# Exploring a nanobody interface with a lipoyl-binding domain

Our target is a bacterial lipoyl-binding domain-containing protein.

Target sequence: MSAATISVRAPDGAFDDTDEGTEGLVDEWLVGEGDEVAADQEIASVMVVKTSFEIVAPVAGTVDRILVAKGATFGPEDDLVHIAPAA

Starting nanobody, numbered sequentially along the chain: DVQLQESGGGLVQAGGSLRLSCAASGSNVDDYVMGWWRQAPGKEREFVARILTEGNTLLADSVKGRFTISIDSAENTLALQMNRLKPEDTAVYYCFAFLDHAYWGQGTQVTVSS

Folding the sequences together gives this model.
């Protein structure tokens, strides 16, 4: 079923100039699983080292699954959330 | 690297207060996002609170208004003041520090009796 969803990760460049193995931290989720979202809607805030980044929905749809909980860490290749696009 | 040691846990009656402390060594707490997580038996680990290097705090909704997080830079420690404790606050409380990785303490047990 993951083929029917869009993976959302940290923004391009979030881990630029960081050492290998550097992790980000999810600060807040603004949405929950099952919530509808619009394209470009802010859905989470994250931090990498001392820089905060907004995570936005790339498409309109429904939040399928949050993979990294509030307060948990993630690497640059980790999916943060899966979104099922609107039909 | 930073090493973290929690203390201050124990048994307390509902409505009571408890203050947890987390001593850091190997690094300065002011360089890290510091915080607390907790885990009750049979439940997933749950975010409690964190404080940013510039001092901004975030608390879980379940503890807002009851818990306060703070740093003592002189003692290189993190504290969690827990007021109006409820039985559902019963858990092992873990100190964490984050900069490029997450570092965790061993945990301290808090038990709130009715």
């Amino acid at each position: 079923m993951s083929a029917a969803t869009i993976s959302v990760r940290a923004p391009d460049g979030a881990f630029d100039d960081t050492d290998e193995g550097t992790e980000g931290l999810v600060d807040e989720w603004l949405v929950g699983e099952g919530d509808e979202v619009a394209a470009d809607q802010e859905i989470a805030s994250v931090m990498v080292v001392k820089t905060s980044f907004e995570i936005v929905a790339p498409v309109a749809g429904t939040v399928d699954r949050i993979l990294v909980a509030k307060g948990a860490t993630f690497g640059p290749e980790d999916d943060l959330v899966h979104i099922a696009p609107a039909a | 690297d930073v090493q973290l040691q929690e203390s201050g846990g124990g048994l307390v009656q509902a409505g009571g207060s408890l203050r947890l402390s987390c001593a850091a060594s190997g690094s300065n707490v002011d360089d890290y996002v510091m915080g607390w997580w907790r885990q009750a038996p049979g439940k997933e680990r749950e975010f409690v609170a964190r404080i940013l290097t510039e001092g901004n705090t975030l608390l879980a909704d379940s503890v807002k208004g009851r818990f306060t997080i703070s740093i003592d830079s002189a003692e290189n420690t993190l504290a969690l003041q827990m007021n109006r404790l409820k039985p559902e606050d019963t858990a092992v409380y873990y100190c964490f520090a984050f900069l490029d990785h997450a570092y965790w303490g061993q945990g301290t047990q808090v038990t709130v009796s009715s």

Every structure and outcome here comes from computation, and none from experiment.

## 1. F98Y

F98Y in the binder, compared with the starting design, produces tighter predicted binding. The original CDR3 phenylalanine rests against the target's E23, G24, L25 and T73. Tyrosine keeps those contacts and adds hydrogen bonds to the backbone of E23 and V49. We can infer that the ring already fits, and the hydroxyl puts nearby polar groups to use. This candidate becomes our reference, the design to beat.

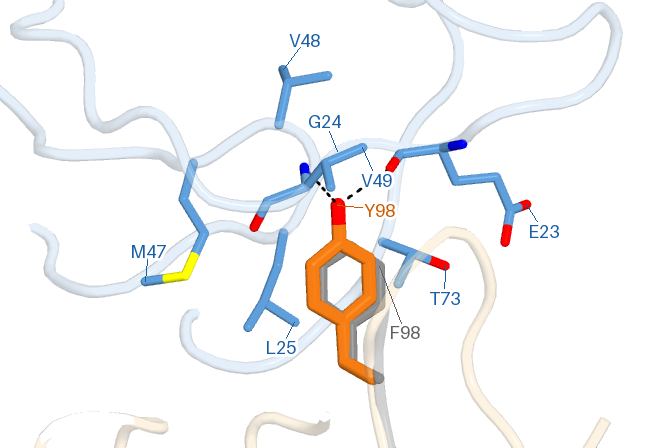
F98Y, with the old side chain gray, the new one orange, and target residues including E23, L25 and V49 blue. The close-ups each come from a single predicted structure, whose polar contacts are dashed; the discussion ignores those that don't recur across predictions.

## 2. Y98W

The computed effect of Y98W on binding is strongly detrimental. The model cannot place this candidate reliably, so we have no new contacts to inspect. Tryptophan is bulkier and lacks the hydroxyl, and it probably does not fit where tyrosine meets the target's E23 and V49. We keep Y98.

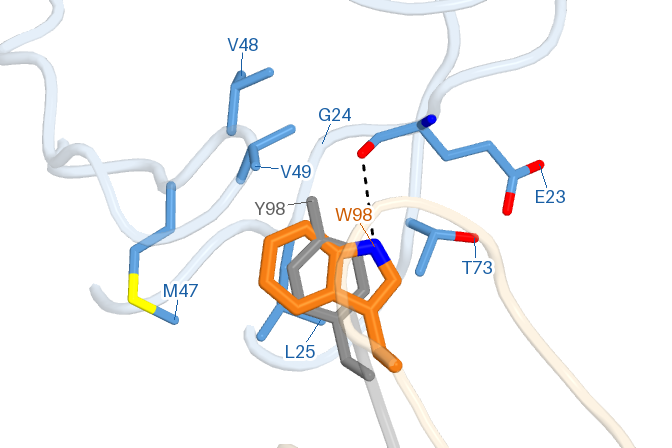
Y98W beside target residues E23, G24, L25 and V49.

## 3. R50Y, L52V, F96Y and D100L

The model suggests that R50Y, L52V, F96Y and D100L together leave affinity lower than before. In CDR2, Y50 trades a salt bridge with the target's D27 for a hydrogen bond and contact with L25 and M47, while position 52 shifts from the target's M47 to K50. In CDR3, Y96 only grazes L25, which phenylalanine leans against, and L100 adds contact with T22 and V49.

Losing the charge pair may outweigh the additions, but we cannot separate the substitutions. The reference stands.

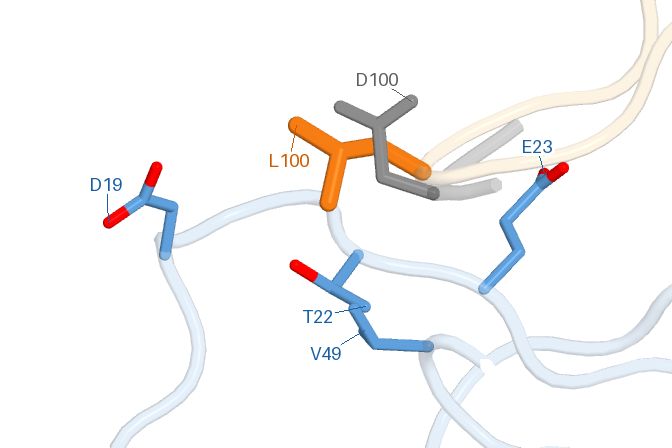
D100L with target residues D19, T22, E23 and V49.

## 4. L99Y

L99Y, set against the reference, produces roughly equivalent predicted binding. Leucine at this CDR3 position touches the target's V49 and K50, whereas tyrosine touches only V49. The larger ring seems to be accommodated without offering anything extra, so L99 stays.

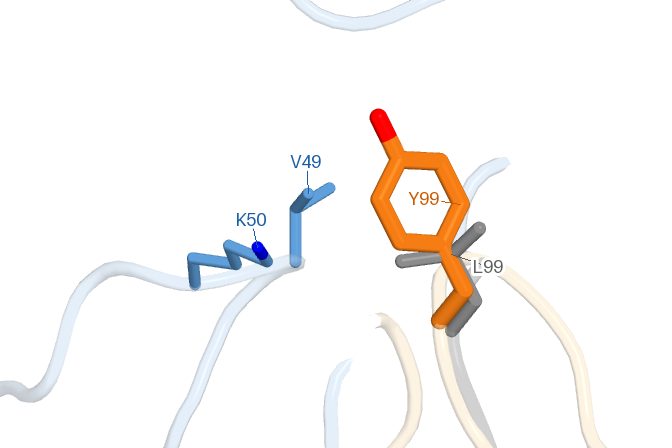
L99Y next to target residues V49 and K50.

## 5. Y98L

The predicted effect of Y98L is sharply unfavorable, and no trustworthy arrangement of the complex emerges. Leucine is hydrophobic, but it has neither a flat face to lay against the target's G24 and L25 nor a hydroxyl for the backbone. Greasiness alone appears insufficient here, and we retain tyrosine.

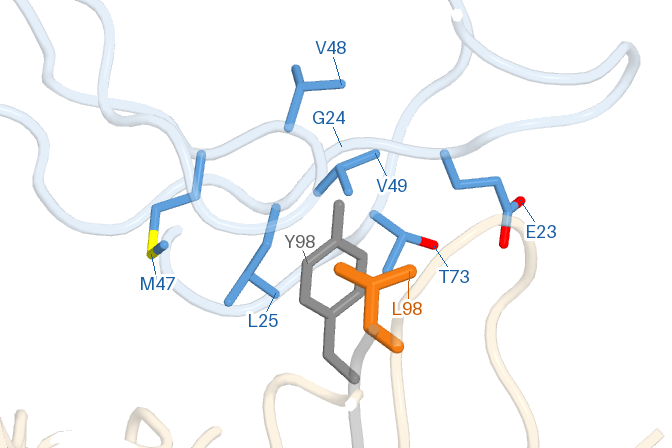
Y98L among target residues E23, G24, L25 and T73.

## 6. L58F

According to the model, L58F lowers affinity for the target. In the reference, this CDR2 leucine lies against the target's E28. With phenylalanine, the binder's placement becomes uncertain. A large nonpolar ring is plausibly a poor neighbor for the charged E28 and K70, and we set it aside.

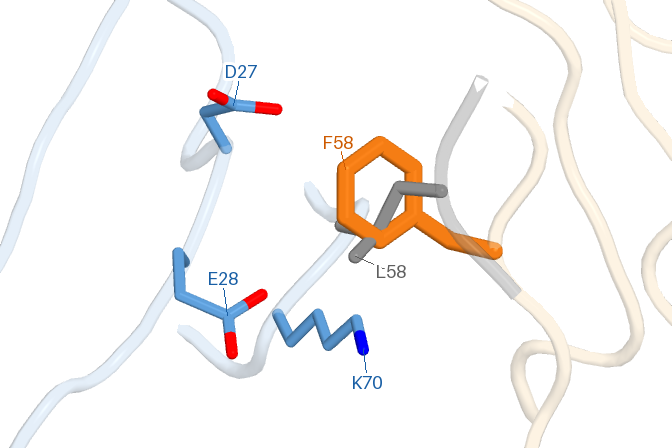
L58F near target residues D27, E28 and K70.

## 7. R50K

R50K produces much looser predicted binding than the reference. Arginine forms a salt bridge with the target's D27, and although lysine preserves the charge, the model finds no dependable pose for it. Arginine's longer reach and broad, hydrogen-bonding guanidinium group probably matter. We keep R50.

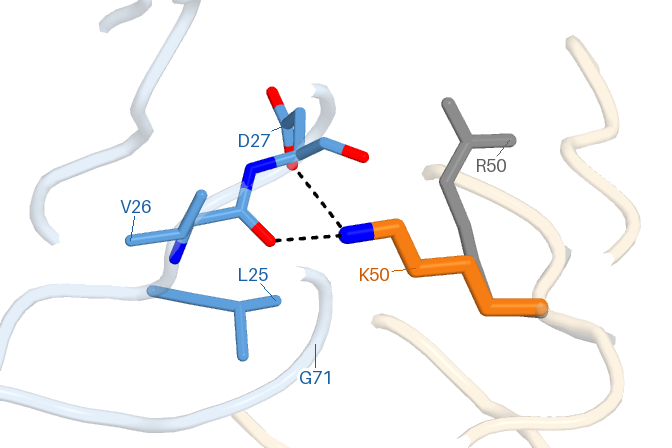
R50K with target residues L25, V26, D27 and G71.

## 8. D100Y

The modelled effect of D100Y on binding is detrimental. This CDR3 residue hydrogen-bonds to the target's E23, backbone to backbone. Tyrosine preserves that bond and even adds contact with V49, so the contacts do not explain the decline. The reference is unchanged.

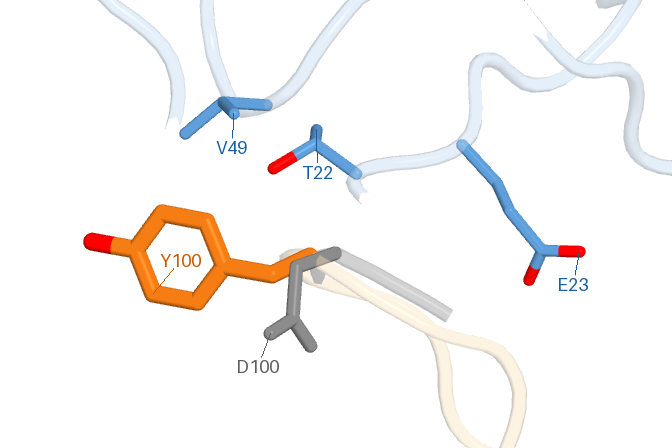
D100Y alongside target residues T22, E23 and V49.

## 9. L58S

The model suggests that L58S leaves affinity far higher than before. Where leucine simply rests against the target's E28, serine hydrogen-bonds to both E28 and K70. The binder's R50 also gains a salt bridge with E28, and its V33 meets the target's L25.

Think back to phenylalanine at this position. A small polar residue seems to suit these charged neighbors better than either hydrophobic one, and it may give R50 access to E28. This candidate is our new reference.

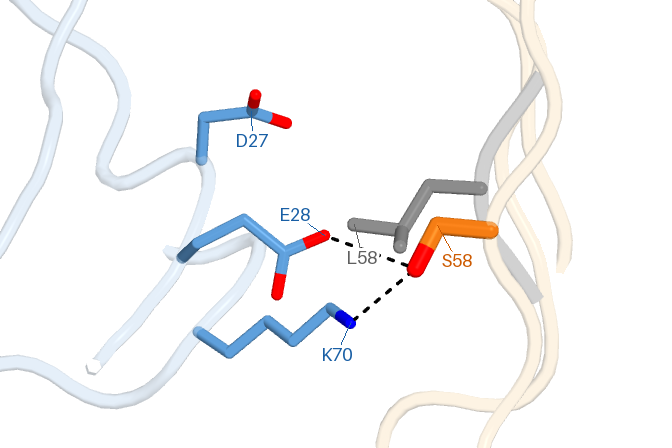
L58S with target residues D27, E28 and K70.

## 10. D31E, F96S, Y98T and L99Q

Combining D31E, F96S, Y98T and L99Q produces much looser predicted binding, with no reliable pose. The binder's D31, in CDR1, only brushes the target's K50. The CDR3 residues do more: F96 contacts L25, L99 contacts K50, and Y98 bonds to the target's backbone. Replacing them with polar side chains probably strips away too much packing, though we cannot blame any one substitution. None is carried forward.

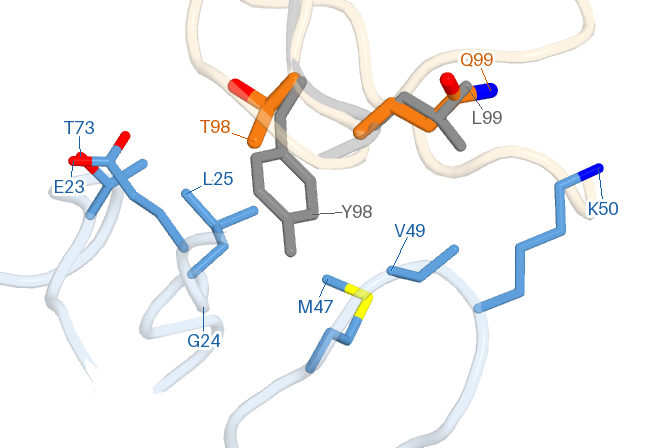
Y98T and L99Q, laid onto the earlier design's pose, with target residues including E23, L25, V49 and K50.

## 11. L52G

The computed effect of L52G is strongly detrimental. The binder's leucine makes only glancing contact with the target's D27 and M47, and glycine makes no consistent contact at all. So small a loss hardly explains the result. Perhaps leucine supports the shape of CDR2, which glycine would make more flexible. L52 remains.

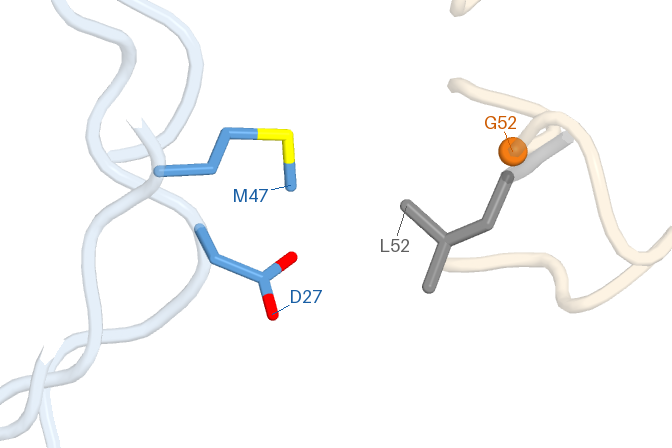
L52G near target residues D27 and M47.

## 12. L99Y

With S58 now in place, the model suggests that L99Y leaves affinity about where it was. This time leucine contacts only the target's K50, and tyrosine reaches both V49 and K50. The extra contact brings no clear benefit, so we stay with the reference.

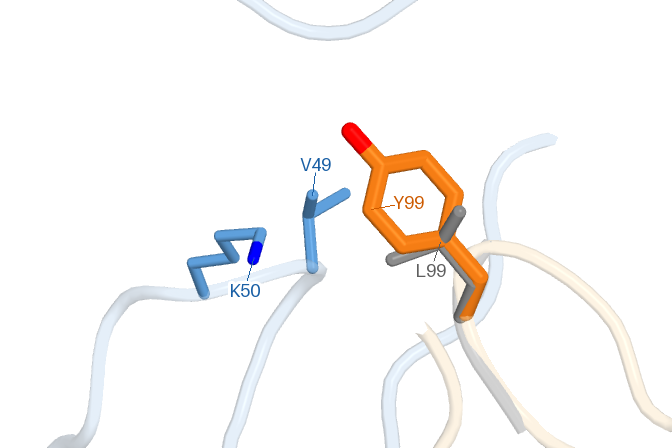
L99Y beside target residues V49 and K50.

## 13. Y98S

Y98S, compared with the reference, produces far weaker predicted binding and no convincing pose. Serine offers a hydroxyl, but without the ring it probably cannot span the distance to the target's E23 and V49 backbone or cover L25 and T73. The hydroxyl seems useful only when held in position, and we keep Y98.

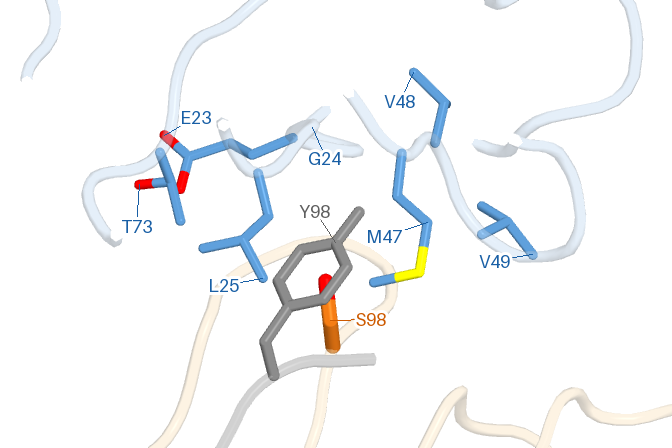
Y98S among target residues E23, L25, V49 and T73.

## 14. A102P

The predicted effect of A102P is essentially neutral. This CDR3 alanine skims the target's E23 and T73, while proline settles against T73. Meanwhile, the binder's neighboring H101 loses its contact and hydrogen bond with the target's G21. Gain and loss may cancel, and the reference holds.

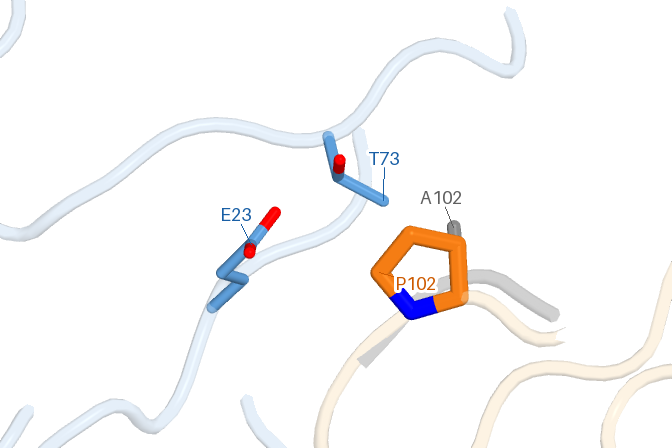
A102P with target residues E23 and T73.

## 15. F96L

The model suggests that F96L leaves affinity much lower than before. Phenylalanine sits against the target's L25, which leucine scarcely reaches. Elsewhere, the binder's R50 loses its salt bridge with E28, V33 loses L25, and W37 loses A72. New contacts from the binder's Y98 to M47 and L99 to V49 do not compensate. The ring may help seat the whole interface, so we retain F96.

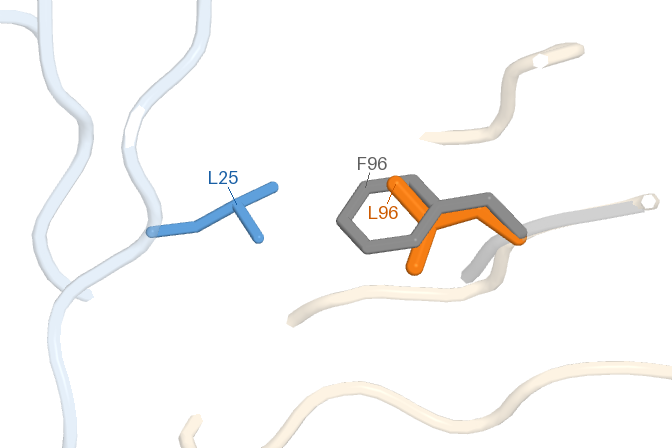
F96L beside target residue L25, with the old binder laid onto the new pose.

## 16. V33I, L99Y, D100G and A102P

Together, V33I, L99Y, D100G and A102P produce tighter predicted binding than the reference. In CDR1, position 33 switches from the target's L25 to M47. Y99 reaches V49 as well as K50, G100 keeps the backbone bond to E23, and P102 rests on T73. The binder's Y98 gains a hydrogen bond to the M47 backbone, while H101 loses contact with E23.

L99Y and A102P were each neutral alone, so the benefit may come from V33I, D100G or the combination. We cannot tell which, and we carry them all forward.

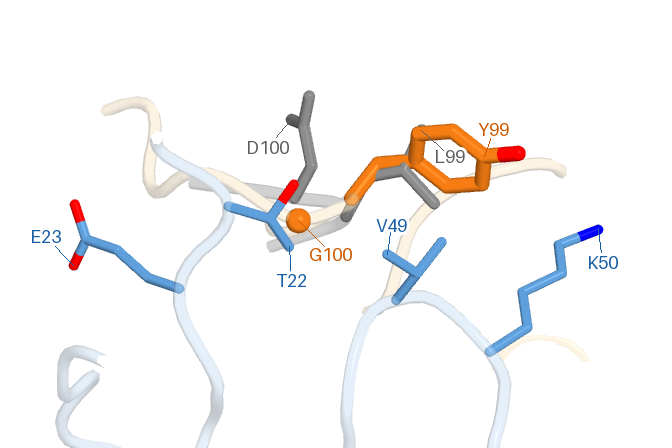
D100G and L99Y with target residues T22, E23, V49 and K50.

## What the predictions favor

That last candidate is the best overall, with a confidently modelled interface and far stronger predicted binding than the start. It carries V33I, L58S, F98Y, L99Y, D100G and A102P.

Final sequence: DVQLQESGGGLVQAGGSLRLSCAASGSNVDDYIMGWWRQAPGKEREFVARILTEGNTSLADSVKGRFTISIDSAENTLALQMNRLKPEDTAVYYCFAYYGHPYWGQGTQVTVSS

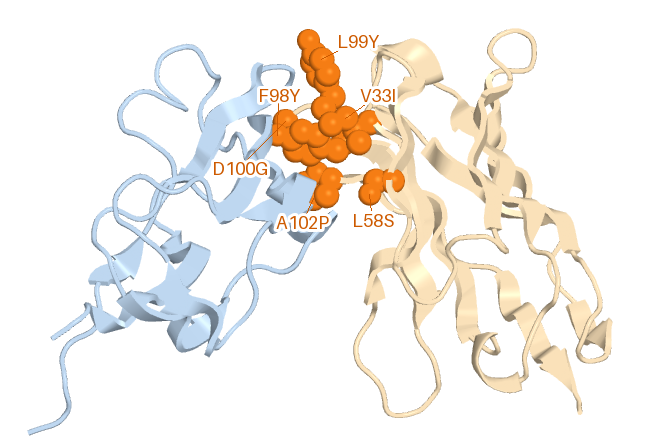
The final complex, with the target pale blue, the binder pale orange, and side chains that differ from the start as orange spheres.

So what does this target want? The predictions favor tyrosine at binder position 98, with its ring against the target's G24, L25 and T73 and hydrogen bonds to the backbone of E23, M47 and V49. They favor phenylalanine at 96, also against L25. For the charged patch, they prefer arginine at 50, pairing with D27 and E28, and a small polar serine at 58, bonding to E28 and K70.

Around that core, the binder's I33 meets M47, its framework W37 and F47 cover the stretch from K70 to A72, and H101 bonds to G21. Position 100 holds E23 through its backbone, where glycine suffices. Position 99 accepts leucine or tyrosine, and 102 alanine or proline.

The predictions argue against tryptophan or nonaromatic residues at 98, leucine at 96, lysine at 50, glycine at 52, tyrosine at 100 and bulky hydrophobic residues at 58. On this surface, they reward a well-placed ring and matched polar groups more reliably than added contact.